The target is Cystatin-B.

Target sequence: MSDVICGGWSKTKKADEQTQKICENVKNQVEKEPQKNYAEFHAVEYRSQVVAGINYLIKVHVGGTNYLHLMVLHELPCNAGQEVVTGVQEHHHKDDPLVPF

Starting nanobody sequence: QVQLVESGGGLVQAGGSLRLSCAASGSISDLYSIGWYRQAPGKQREVVATSYSDGSIGYADSVKGRFTISRDNDKNTVDLQMNNLKPEDTADYYCRAIELLRGKGAEFYWGQGTQVTVSS

All structures and binding effects described here are computed predictions, and nothing has been measured.

The first design carries R96L, with residues numbered sequentially along each chain. Arg96, in the binder's CDR3, hydrogen-bonds to the backbone of target Thr86. With leucine there, the nanobody is predicted to bind far worse, and the model cannot place it reliably on the target. A leucine side chain cannot donate a hydrogen bond, which suggests that the arginine helps anchor the complex. The starting sequence remains the working design.

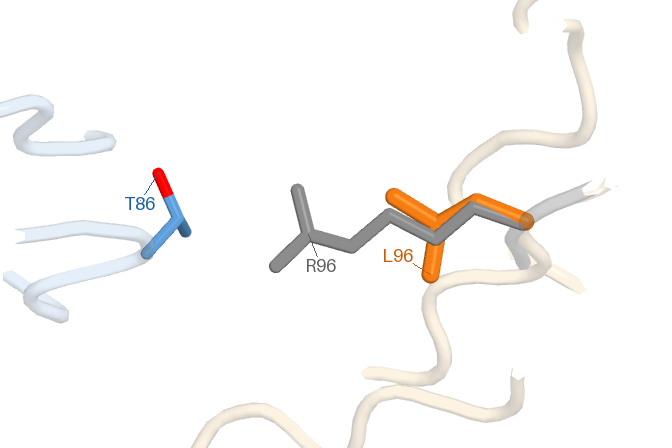
R96L overlaid on the earlier pose near target Thr86, with the old side chain gray, the new one orange and the target blue. These views use one predicted model apiece and draw its polar contacts as dashes; the text goes by what most predictions agree on, which may be fewer bonds.

D54N alters CDR2, where Asp54 rests against target Ala52 and hydrogen-bonds to its backbone. This design ranks higher and becomes the working design. Asn54 still touches Ala52, but the hydrogen bond is gone, as is the one from binder Tyr32 to the backbone of target Val51. These contacts do not explain the gain. Possibly a neutral amide is easier to bury beside this nonpolar loop than a charged carboxylate.

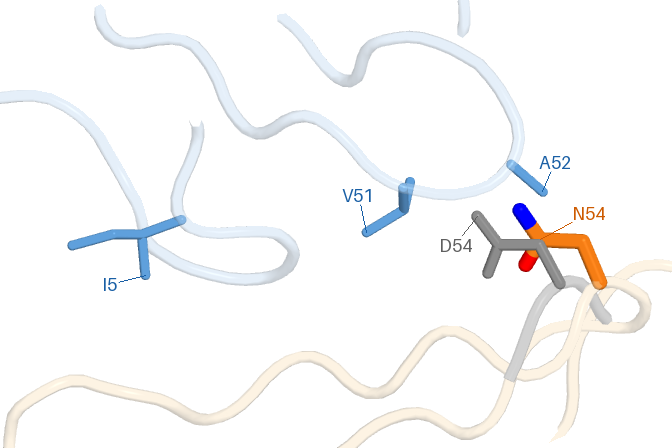
D54N with target Ile5, Val51 and Ala52.

R96S puts serine in place of the binder arginine that reaches the backbone of target Thr86. By the model, binding is far less likely, so Arg96 stays. No dependable complex emerges. Serine can form hydrogen bonds, so polarity alone seems insufficient, and arginine's length or charge probably matters.

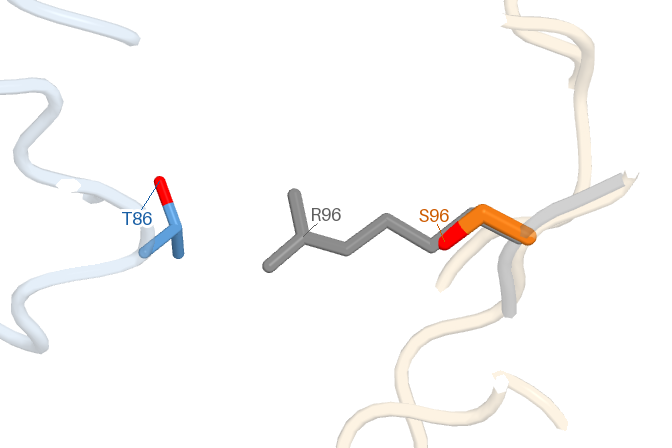
R96S overlaid on the earlier pose, beside target Thr86.

The next design pairs L100Y with K104H in CDR3. Leu100 lies against target Leu73 and Glu75, while Lys104 only grazes target Gln82. The pair is far inferior by the score and is dropped. The binding arrangement becomes too uncertain to read contacts from. A bulky tyrosine may not fit where leucine sits, but the two mutations cannot be judged separately here.

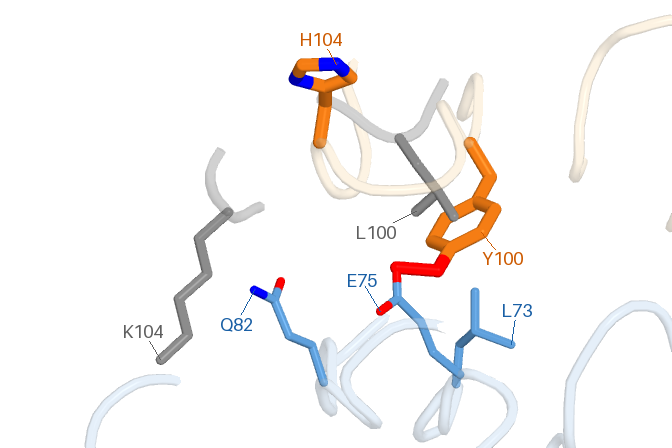
L100Y and K104H with target Leu73, Glu75 and Gln82.

S56V replaces a CDR2 serine that sits against target Val51. The modelled interaction gets stronger, and Val56 joins the working design. It keeps the Val51 contact and also reaches target Cys6. Both neighbours are nonpolar, so valine's branched hydrocarbon probably covers them better than a small hydroxyl-bearing side chain does.

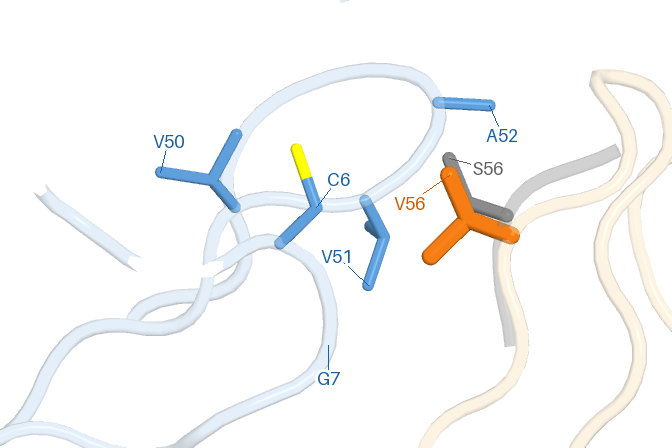
S56V among target Cys6, Gly7, Val50, Val51 and Ala52.

S53Y in CDR2 comes together with L101F in CDR3. Ser53 makes only glancing contact with target Ala52, and Leu101 has no consistent partner on the target. The design is predicted to bind better, and both mutations are carried forward. Tyr53 lies against Ala52 and hydrogen-bonds to target Asn79, the backbone of Phe101 bonds to target Gln82, and binder Tyr52 now also meets Ala52. Tyrosine plausibly spans a gap that serine cannot, while phenylalanine may act through loop shape. Either or both could account for the gain.

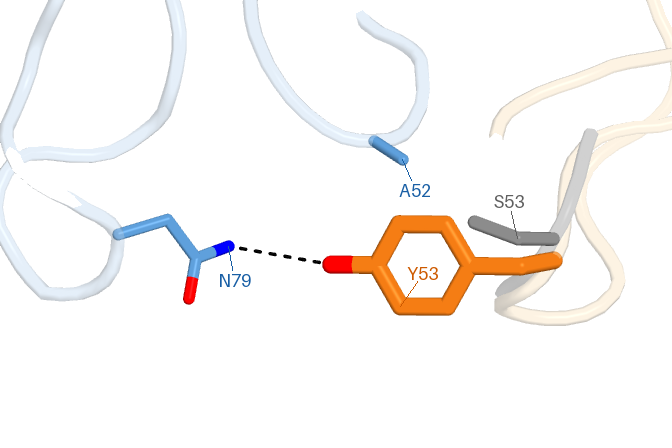
S53Y with target Ala52 and Asn79.

Y32R changes CDR1. In the working design, Tyr32 contacts target Ala52 and Leu73 and hydrogen-bonds to the Ala52 backbone. The arginine version ranks far lower and is set aside. Yet Arg32 keeps all of those interactions and adds a salt bridge to target Glu75, so the contacts do not account for the loss. Burying a flexible, charged side chain beside nonpolar residues may cost more than the salt bridge returns.

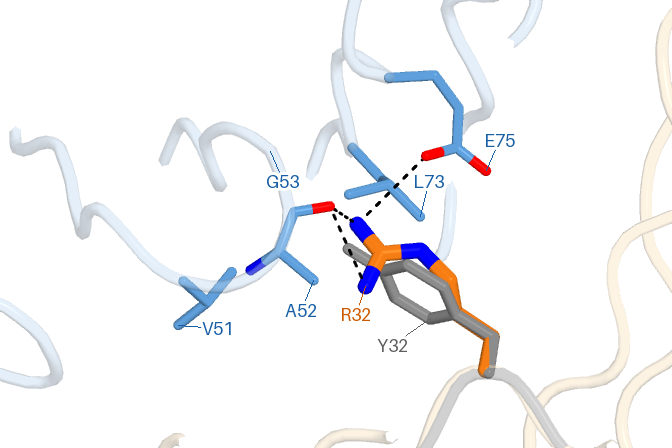
Y32R with target Val51, Ala52, Gly53, Leu73 and Glu75.

Y52W and Y53H exchange neighbouring rings in CDR2. Tyr52 covers target Val51 and Ala52 and hydrogen-bonds to target Asn55, while Tyr53 touches Ala52 and bonds to target Asn79. The modelled interaction gets weaker, and both tyrosines stay. Trp52 contacts target Gln49, Val51 and Ala52, and His53 still meets Ala52, but the bonds to the asparagines disappear. This suggests that the tyrosine hydroxyls add something beyond ring packing, although each position's share is unknown.

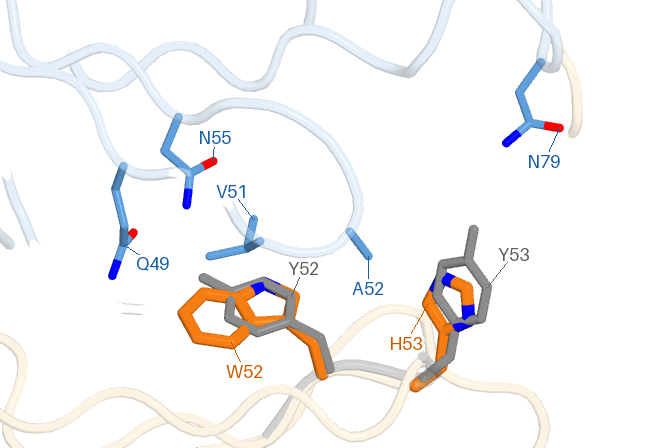
Y52W and Y53H with target Gln49, Val51, Ala52, Asn55 and Asn79.

R96G removes the binder side chain that hydrogen-bonds to the backbone of target Thr86. Predicted binding is far worse, and the mutation is discarded. Again the model finds no convincing placement. Leucine, serine and glycine all lack arginine's long reach and charged tip, which is the simplest reading of their shared result.

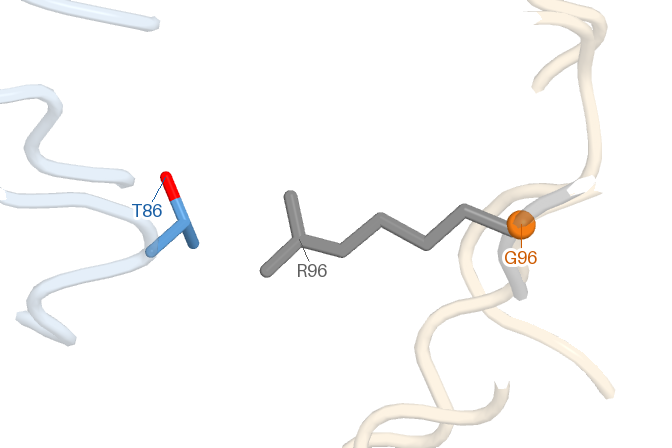
R96G overlaid on the earlier pose, next to target Thr86.

A106G trims a CDR3 alanine that just brushes target Val84. The design ranks about level with the working design, which keeps Ala106. Gly106 has the same marginal contact, so the methyl group appears to contribute little.

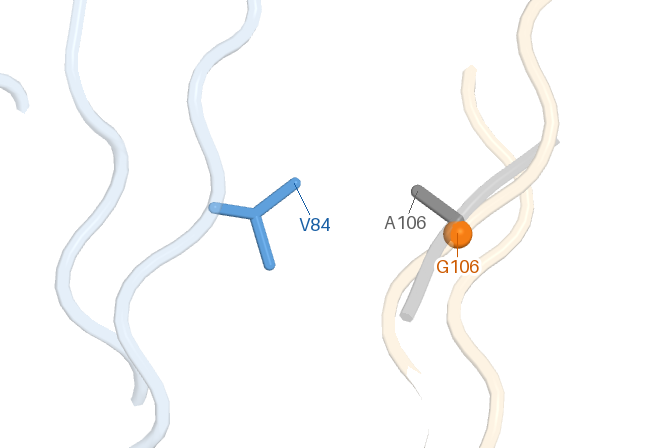
A106G beside target Val84.

Y53M and N54F are tried together in CDR2. Both existing residues touch target Ala52; Tyr53 also hydrogen-bonds to target Asn79, and Asn54 by now bonds to the backbone of target Val51. The model rates this design far less likely to bind, and it is not kept. Met53 hardly reaches Ala52, Phe54 leans on it without a hydrogen bond, and binder Tyr52 loses its own Ala52 contact. Hydrophobic side chains apparently cannot stand in for the polar links that fit CDR2 to this loop, though either mutation could dominate.

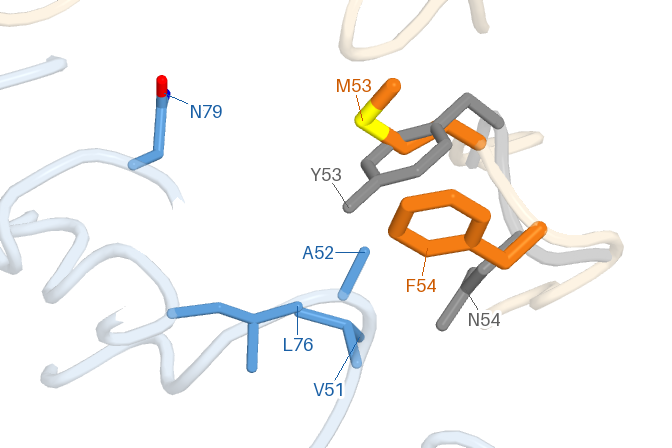
Y53M and N54F with target Val51, Ala52, Leu76 and Asn79.

F108M swaps the CDR3 ring that rests on target Thr86 for a flexible thioether. By the score the designs are about equal, so Phe108 remains. Met108 rests on Thr86 too, suggesting that this contact needs nonpolar bulk but not an aromatic ring.

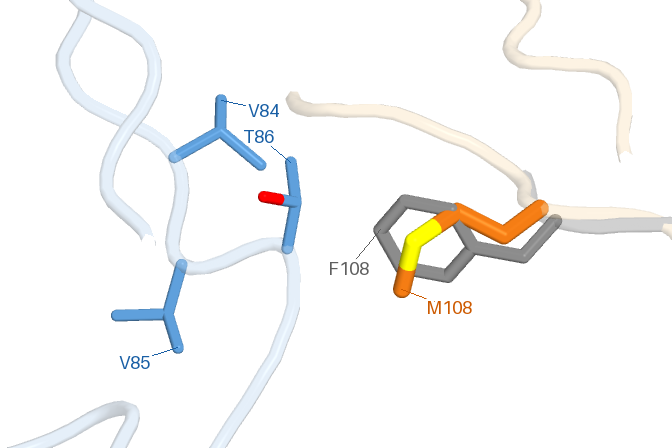
F108M with target Val84, Val85 and Thr86.

K104N replaces the CDR3 lysine that skims target Gln82. Predicted binding is essentially unchanged, and the working design keeps Lys104. Asn104 skims Gln82 in turn, so the positive charge seems dispensable at this edge of the interface.

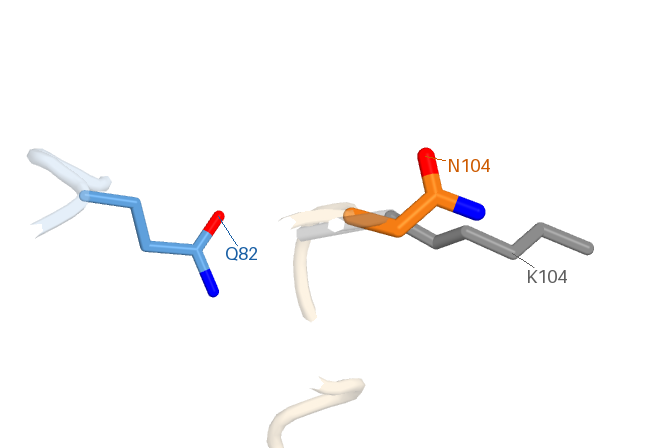
K104N beside target Gln82.

F108L tries a branched aliphatic side chain where binder Phe108 meets target Thr86. It ranks about the same and is not adopted. Leu108 preserves the contact, probably because, like methionine, it offers enough nonpolar surface to cover the threonine.

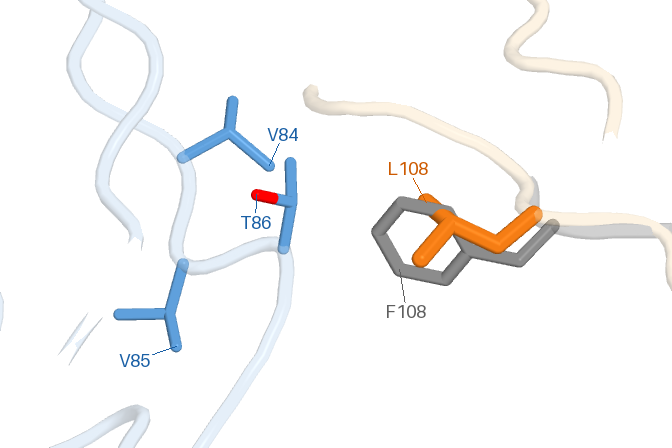
F108L with target Val84, Val85 and Thr86.

F101P and G103Y both alter CDR3. Phe101 hydrogen-bonds through its backbone to target Gln82, which Gly103 touches only lightly. The modelled interaction is about as strong as before, and the working design stands. Pro101 retains the backbone bond, Tyr103 finds no lasting target contact, and binder Leu100 loses touch with target Leu73. A bond made by the main chain can survive a change of side chain, which may explain the tolerance at position 101.

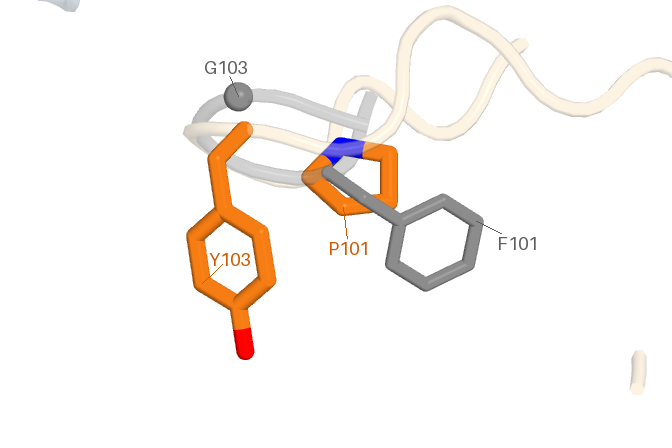
F101P and G103Y, with no target residue near enough to draw.

F108Y adds a hydroxyl to the binder ring lying on target Thr86. The result is inferior by the score, so phenylalanine is retained. Tyr108 keeps the Thr86 contact and gains a hydrogen bond to the backbone of target Val85, leaving the decline unexplained by contacts alone. Since methionine and leucine are tolerated, the cost of stripping water from the hydroxyl may outweigh the new bond.

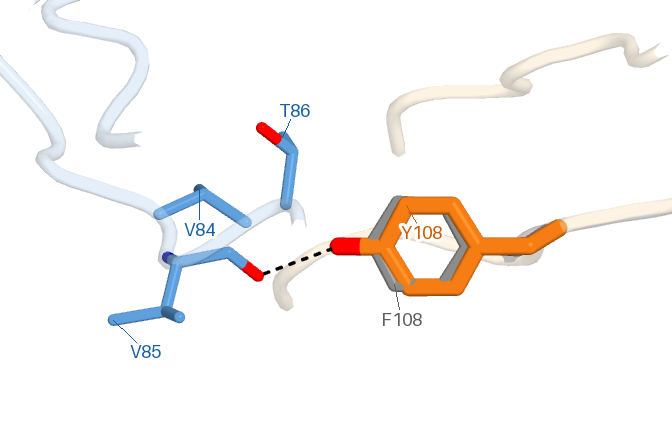
F108Y with target Val84, Val85 and Thr86.

Y32T shortens the CDR1 residue that spans target Ala52 and Leu73 and hydrogen-bonds to the Ala52 backbone. This design is predicted to bind far worse and is dropped. Its position on the target cannot be modelled with confidence. Threonine is probably too short to bridge these residues, and together with the arginine result this points to a need for tyrosine's long, flat, uncharged side chain.

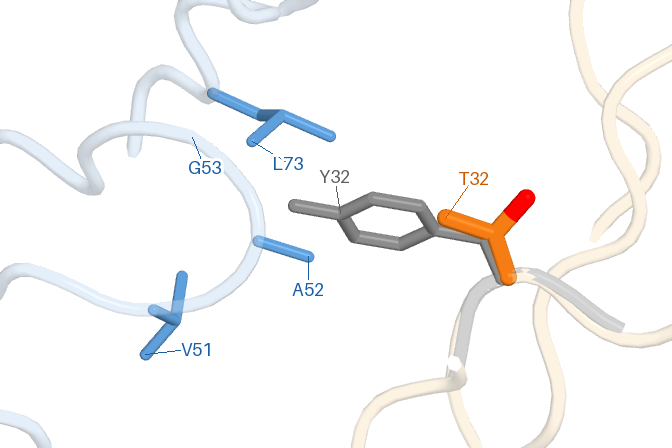
Y32T overlaid on the earlier pose, with target Val51, Ala52, Gly53 and Leu73.

I98N and G103N introduce asparagines into CDR3, where Ile98 presses against target Thr86 and Gly103 grazes target Gln82. The design ranks far lower, and neither mutation is kept. Neither asparagine holds a steady target contact, and the backbone of binder Gly105 loses its hydrogen bond to Gln82. Position 103 accepts tyrosine in another pairing, so lost nonpolar packing at 98 is a plausible cause, but no design isolates it.

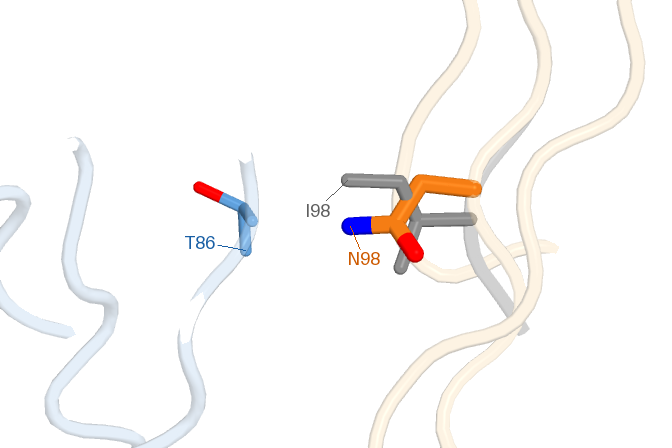
I98N beside target Thr86.

Y52F and N54P are combined in CDR2. Tyr52 contacts target Val51 and Ala52 and hydrogen-bonds to target Asn55, while Asn54 touches Ala52 and bonds to the Val51 backbone. The modelled interaction gets far weaker, leaving the working design as it is. Phe52 meets target Gln49 and Val51 without the Asn55 bond, and Pro54 has no stable contact. Binder Tyr32 also loses its bond to the Ala52 backbone, and binder Tyr53 its packing against Ala52. Proline may distort the loop, but its effect cannot be separated from that of the missing hydroxyl.

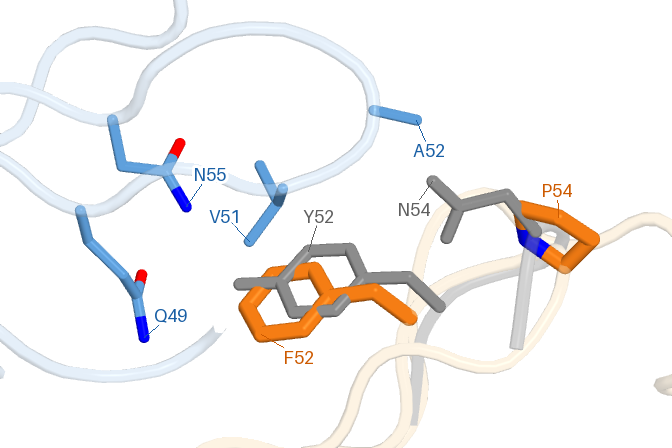
Y52F and N54P with target Gln49, Val51, Ala52 and Asn55.

The best design overall carries D54N, S56V, S53Y and L101F. It ranks far higher than the starting nanobody, and its interface is predicted with confidence.

Final sequence: QVQLVESGGGLVQAGGSLRLSCAASGSISDLYSIGWYRQAPGKQREVVATSYYNGVIGYADSVKGRFTISRDNDKNTVDLQMNNLKPEDTADYYCRAIELFRGKGAEFYWGQGTQVTVSS

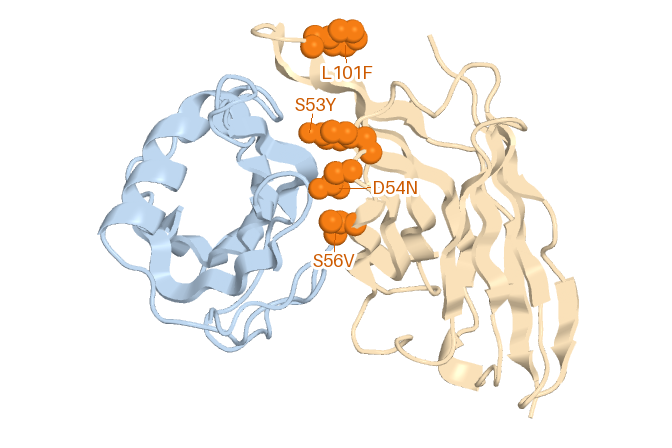
The final complex, with the target pale blue, the binder pale orange and the side chains that differ from the start as orange spheres.

The predictions favor a binder that surrounds the target's Val51–Ala52 loop with uncharged side chains, combining packing with hydrogen bonds. Tyrosine suits binder positions 32, 52 and 53, where it bonds to the target's Ala52 backbone, Asn55 and Asn79, respectively, although 52 and 53 are tested only in paired mutations. Asparagine is preferred to aspartate at 54, and valine to serine at 56, which faces target Cys6 and Val51.

In CDR3, the model favors Arg96 reaching the backbone of target Thr86, with nonpolar side chains against that threonine: Ile98, and phenylalanine, methionine or leucine at 108. Leu100 is worth keeping against target Leu73 and Glu75, though the evidence for it and Ile98 also comes from pairs. Binder positions 101 and 105 hold target Gln82 through their backbones, and 101, 103, 104 and 106 tolerate at least some change.

The framework completes the modelled interface, although no mutation tests it. Binder Tyr37 and Val47 meet target Phe101, with Val47 also bonding to the backbone of target Pro100. Binder Gln44 and Arg45 engage target Gln89, and binder Asp61 forms a salt bridge with target Arg47.

The predictions argue against replacing Arg96 or Tyr32, stripping CDR2 of its hydrogen-bonding groups, or placing tyrosine at 108. An added salt bridge or hydrogen bond is not enough reason to keep a mutation, since Y32R and F108Y each gain such a contact and are still predicted to bind worse.